Nanobody variants against a Corynebacterium helix-turn-helix protein

A tryptophan on a helix, with leucines and a proline nearby, marks the site on this target, a helix-turn-helix domain-containing protein from Corynebacterium. All structures and outcomes here come from prediction, and real binding may differ.

Target: MGTNAMKVPIRWADYGPVLTPREVAEILSISRSTLSSWRRLPSPPLEPVIAEGRVVRYSRVDVRRLLEGR

Starting nanobody: QVKLEESGGGSVQAGGSLRLSCAASGHISIPYPMGWFRQVPGKEREGVARINTQDGSAWYADSVRDRFTISQDNAKNTVYLQMNSLKLEDTAIYYCTLLYLDTSRGNKLYNVWGQGTQVTVSS

This is the structural model for those sequences.
């Protein structure tokens, strides 16, 4: 079981305007499987901005707002 | 409405130890990570330690990895941060956080922050 490598402090400028599932999981300190399970809920609590086949991307703004409690 | 209550902060000489506690109260449907961020006035908040409350796995900032230990008591919805070998640079306001999913009115994620507890390390 490896240590999660979340960057501290989060340098938001080091990320592009869209985030991969791996990046989101690291930022929120959750597993990628947890993040994936949210998409299967009837009302997904965090919507990707791109979901085309296996390509999934999230808005940096949405993830930042969540982490900052907004 | 979920609330977080931090305790255990205070003043200590460099090399000393403190133990922080953070208790979550209120209706918590599905809790995810709990942990601490810290903030020195005039600087951005930085992560210190977080624990995945589901499986107990923990993450630490490199600057605290060998000195701080995060642990949990799931029966009390409480996490602890044991801070040993404290340094002047550990002086900050420490904020407890909790990410949780509220399923009672749809599915909404919340990342809740406590009001913070001061830790002051002096020489």
């Amino acid at each position: 079981m490896g240590t999660n490598a979340m960057k501290v402090p989060i340098r938001w400028a080091d990320y592009g305007p869209v985030l991969t599932p791996r990046e989101v999981a690291e930022i929120l300190s959750i597993s990628r499987s947890t993040l994936s399970s949210w998409r299967r809920l009837p009302s997904p609590p965090l919507e990707p901005v791109i979901a085309e086949g296996r390509v999934v991307r999230y808005s940096r703004v949405d993830v930042r707002r969540l982490l900052e409690g907004r | 409405q979920v609330k977080l209550e931090e305790s255990g902060g205070g003043s200590v000489q460099a090399g000393g130890s403190l133990r922080l506690s953070c208790a979550a109260s209120g209706h918590i449907s599905i809790p995810y990570p709990m942990g601490w961020f810290r903030q020195v006035p005039g600087k951005e908040r930085e992560g210190v330690a977080r624990i995945n409350t589901q499986d107990g796995s923990a993450w630490y900032a490199d600057s605290v990895r060998d000195r701080f230990t995060i642990s949990q008591d799931n029966a009390k919805n409480t996490v602890y941060l044991q801070m040993n070998s404290l340094k002047l640079e550990d002086t900050a306001i420490y904020y407890c956080t909790l990410l949780y999913l509220d399923t009672s009115r749809g599915n909404k994620l919340y990342n809740v922050w406590g009001q913070g507890t001061q830790v002051t390390v002096s020489s």

Numbering runs sequentially along each chain, with no antibody scheme applied. At the start, binder Y32 in CDR1 lies against that tryptophan, W38, while CDR3 covers target L41, P45, L66 and L67. CDR2 reaches target S29 and the N-terminal segment. Edits are always to the binder, and each variant is compared with the template, the best design up to that point.

Variant 1. S104D comes out behind in the prediction. Neither serine nor aspartate at this CDR3 position holds a steady target contact, yet the pose shifts and framework E46 leaves target P9. Any effect of the new charge is probably indirect.

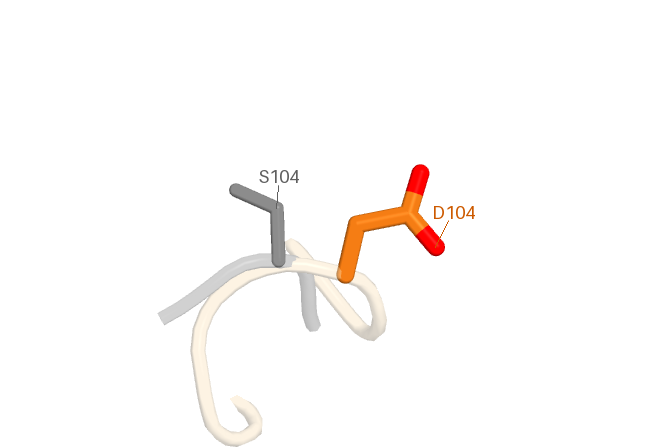
S104D, with no target residue near enough to draw; close-ups show old side chains in gray, new ones in orange and target residues in blue. In every panel, a dashed line is a polar contact in that particular model; the text goes by what most predictions agree on, which may be fewer bonds.

Variant 2. With Y32E + L109I, the prediction falls far behind and yields no reliable pose. In the template, Y32 rests on target T34 and W38 and hydrogen-bonds to W38, while L109 in CDR3 contacts target W38, P45 and L66. Swapping a ring for a charge could disturb this largely nonpolar patch, as could moving the leucine's branch point.

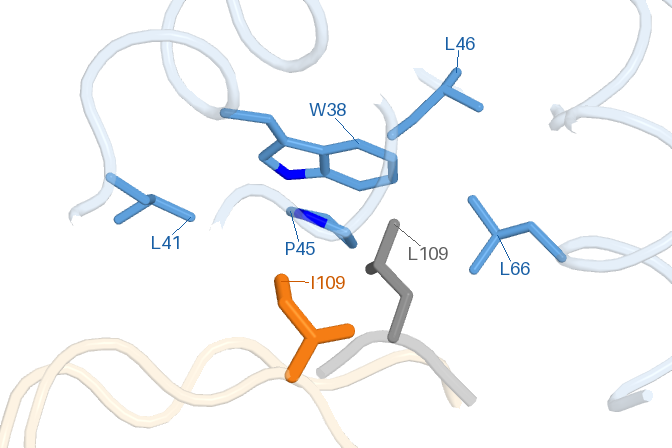
L109I with target W38, L41, P45, L46 and L66.

Variant 3. T53L + S104D comes out ahead and becomes the template. Neither position touches the target steadily, before or after, though binder W59 gains contact with target S29. Since S104D alone fell behind, T53L in CDR2 is the likelier help, perhaps through loop shape.

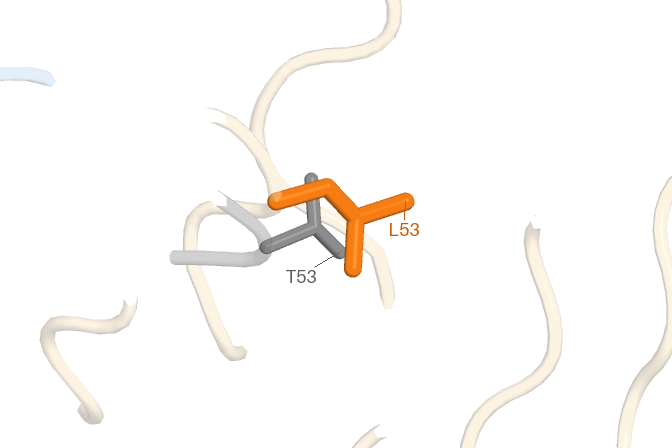
T53L, with no target residue within drawing range.

Variant 4. L109V puts the design behind. Valine keeps target W38 and P45 but no longer reaches L66, which binder L99 also loses. Other contacts rearrange, and a new salt bridge from binder E44 to target R64 does not make up the difference. The shorter side chain seems unable to span the patch.

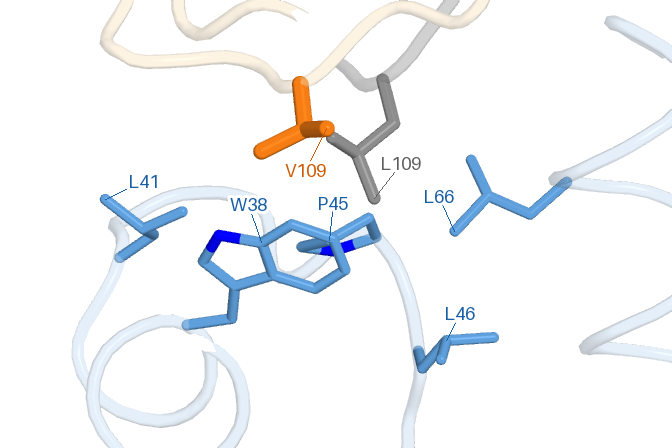
L109V among target W38, L41, P45, L46 and L66.

Variant 5. For N107Q, the prediction comes out far behind. The template's asparagine, in CDR3, sits against target L41, whereas the glutamine variant has no dependable placement. The amide is retained, so one extra methylene may be more than this spot accommodates.

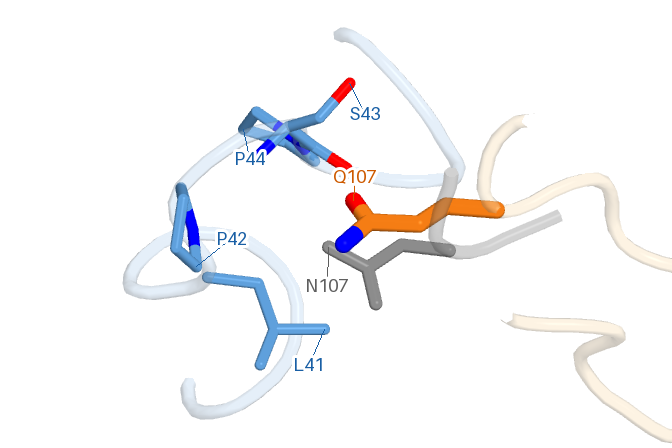
N107Q, laid onto the template's pose, near target L41, P42, S43 and P44.

Variant 6. N52P + S57D lands far behind, without a credible pose. Binder N52 only grazes target S29, and S57 only grazes N4, so lost contacts explain little. Proline may distort CDR2, or the aspartate may be poorly placed.

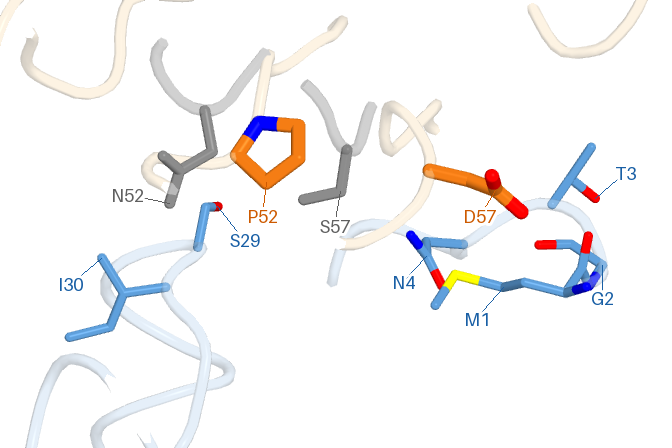
N52P + S57D, laid onto the template's pose, with target M1 to N4, S29 and I30.

Variant 7. L109P + N111F comes out far behind, and the complex is left uncertain. Besides replacing the leucine that spans target W38, P45 and L66, it removes N111, which contacts target L66 and L67 and hydrogen-bonds to the L67 backbone. Proline constrains the loop and a phenyl ring cannot supply that bond, so either edit could be responsible.

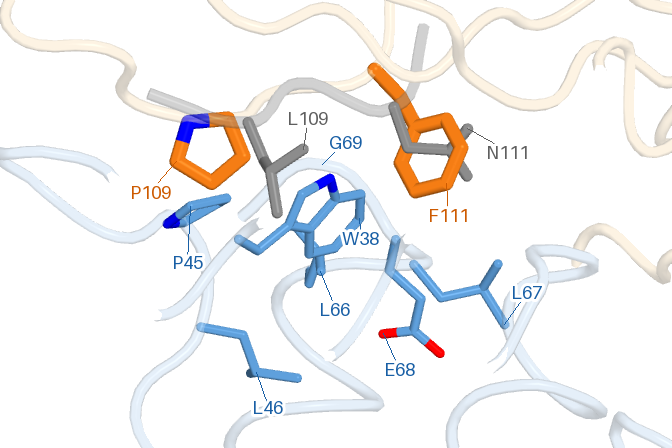
L109P + N111F with target W38, P45, L66 and L67.

Variant 8. P33A moves ahead in the prediction and is carried forward. The CDR1 proline touches target S29 and I30, while alanine keeps only S29. The contacts alone do not explain the gain; a less constrained backbone beside binder Y32 is one possibility.

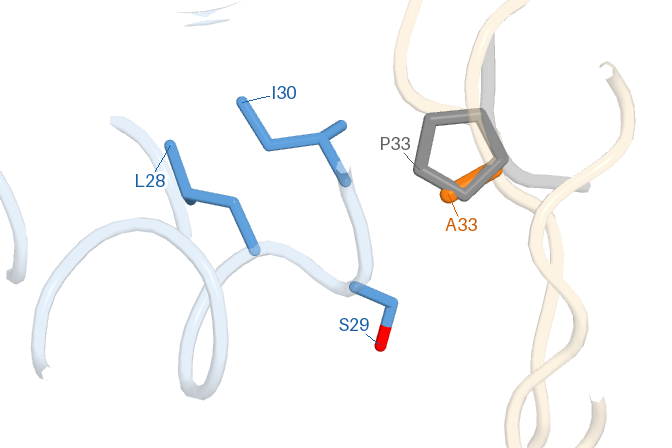
P33A next to target L28, S29 and I30.

Variant 9. R50L + S57V leaves the design far behind, with no settled pose. In the template, R50 of CDR2 lies against target S29 and hydrogen-bonds to the I27 backbone, while S57 has no steady partner. Losing the long hydrogen-bond donor is the more obvious suspect, although the edits are not separated.

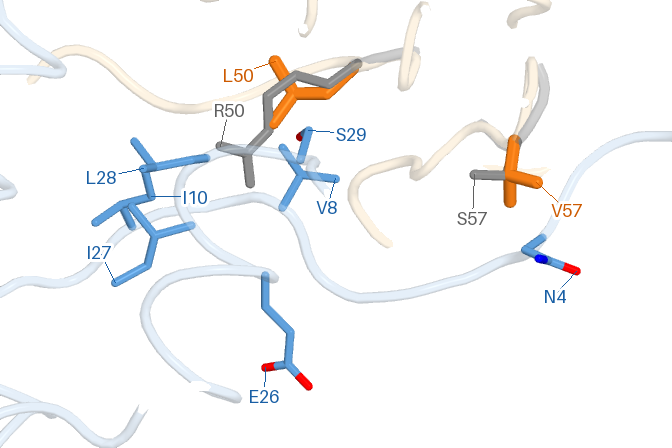
R50L + S57V, laid onto the template's pose, near target N4, V8, I27 and S29.

Variant 10. The prediction for N52S + L109F is far behind and offers no trustworthy pose. Binder N52 merely brushes target S29, I30 and S31, whereas L109 fits against W38, P45 and L66. Phenylalanine may be too bulky there, but the serine could also contribute.

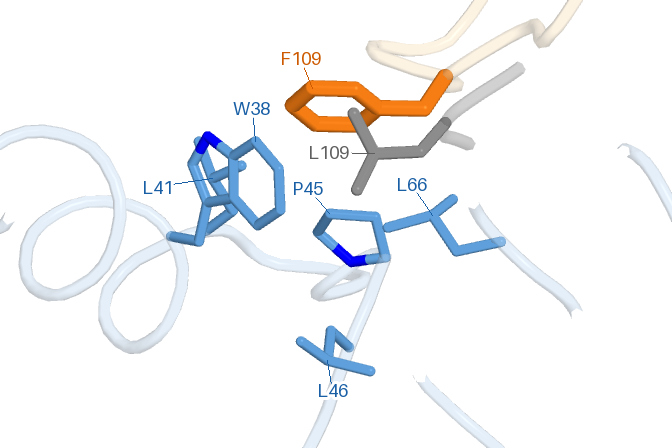
L109F with target W38, L41, P45, L46 and L66.

Variant 11. Y32F + G106T comes out far behind. Phenylalanine keeps target T34 and W38 and adds I30, but lacks the hydroxyl, and the hydrogen bond to W38 disappears. In CDR3, threonine loses the glycine's faint contact with target S43, and neighboring N107 leaves target L41. Either the missing bond or a less flexible loop could account for the drop.

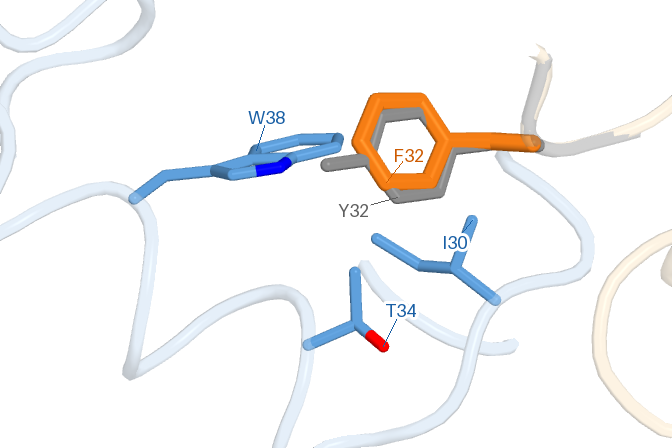
Y32F against target I30, T34 and W38.

Variant 12. Y32R alone sends the prediction far behind, and no convincing pose remains. Arginine can form hydrogen bonds, but apparently cannot replace the tyrosine's combination of a ring against target T34 and W38 and a bond to W38.

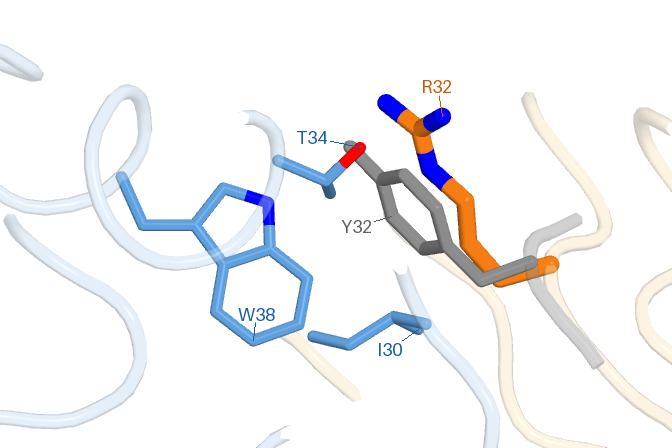
Y32R beside target I30, T34 and W38.

Variant 13. D104S + Y110I comes out ahead and is the new template. Position 104 returns to serine, still without a steady contact, and I110 in CDR3 skims target L66 as the tyrosine did. Elsewhere, binder A61 gains target V8 and binder N107 gains P45. The reversion fits variant 1, so the isoleucine's share is unknown.

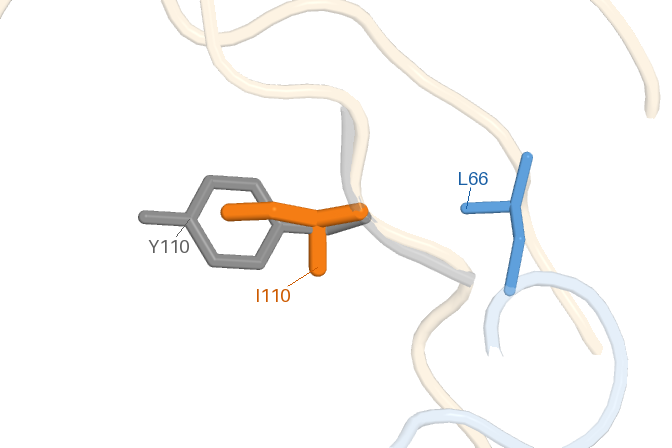
Y110I near target L66.

Variant 14. S57D + L99D falls behind. Position 57 loses a light touch on target G2, and position 99 in CDR3 loses target L66, a poor partner for a carboxylate. The pose shifts, costing binder Y32 its bond to W38 and binder A33 and F37 their contacts with S29 and L67. New hydrogen bonds from CDR2 to target S29 and S31 do not compensate.

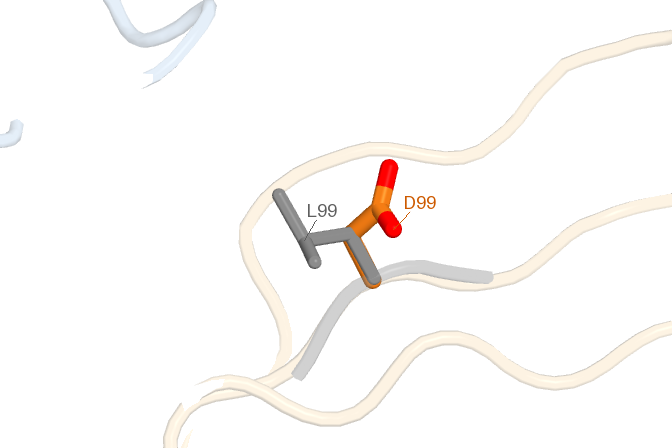
L99D, with the old binder laid onto the new pose and no target residue close enough to draw.

Variant 15. With N111L, the design comes out far behind and has no well-defined pose. Leucine might seem a match for target L66 and L67, but its side chain cannot make the asparagine's hydrogen bond to the L67 backbone. That bond probably helps position CDR3.

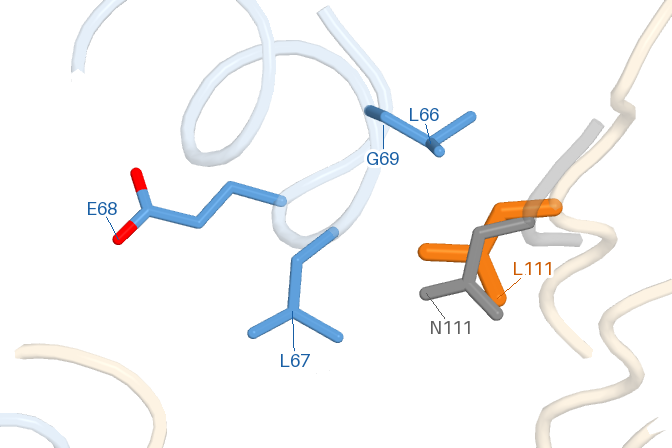
N111L alongside target L66, L67, E68 and G69.

Variant 16. S57R comes out about level, and the template stays. Serine grazes target G2 and arginine grazes N4, suggesting a peripheral position with room to spare. Binder E46 loses target P9, and R50 loses its bond to the I27 backbone, with no clear net cost.

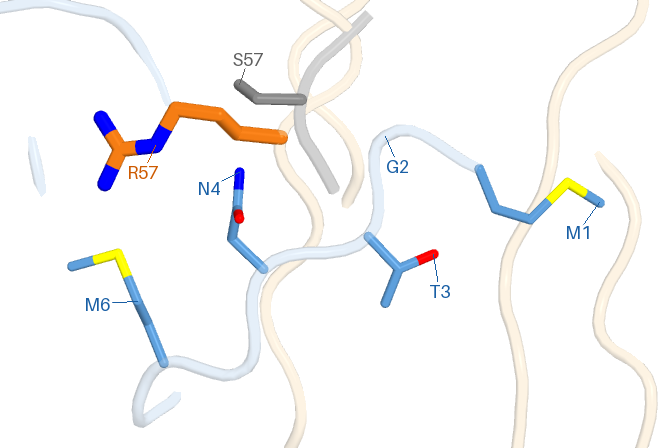
S57R near target M1 to N4 and M6.

The best design is variant 13, carrying P33A + T53L + Y110I relative to the start. It comes out far ahead of the starting nanobody in the prediction, and its modelled interface is moderately confident.

Final nanobody: QVKLEESGGGSVQAGGSLRLSCAASGHISIPYAMGWFRQVPGKEREGVARINLQDGSAWYADSVRDRFTISQDNAKNTVYLQMNSLKLEDTAIYYCTLLYLDTSRGNKLINVWGQGTQVTVSS

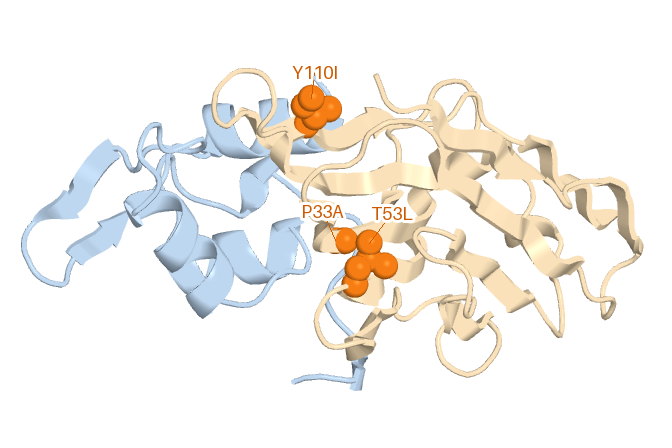
The final complex, with the target in pale blue, the binder in pale orange and side chains that differ from the start as orange spheres.

The predictions favor a binder that covers the target's nonpolar patch with closely fitted side chains and a few hydrogen bonds. They prefer tyrosine at binder position 32 against target W38, leucine at 109 across W38, P45 and L66, asparagine at 107 beside L41, and asparagine at 111 bonded to the L67 backbone. Binder L99, L101, F37 and W113 complete this face. On the other side, alanine is favored over proline at 33, binder R50 meets target I27 and S29, and binder A58 and Y60 pair backbone to backbone with target G2, N4 and M6.

The predictions argue against arginine at 32, a shorter side chain at 109, a longer one at 107 and a purely nonpolar one at 111. Acids at 32 and 99 and loss of R50 also look unfavorable, though these occur only in paired edits. The modelled gains come from edits at the margins of the interface or away from it, with the central side chains kept.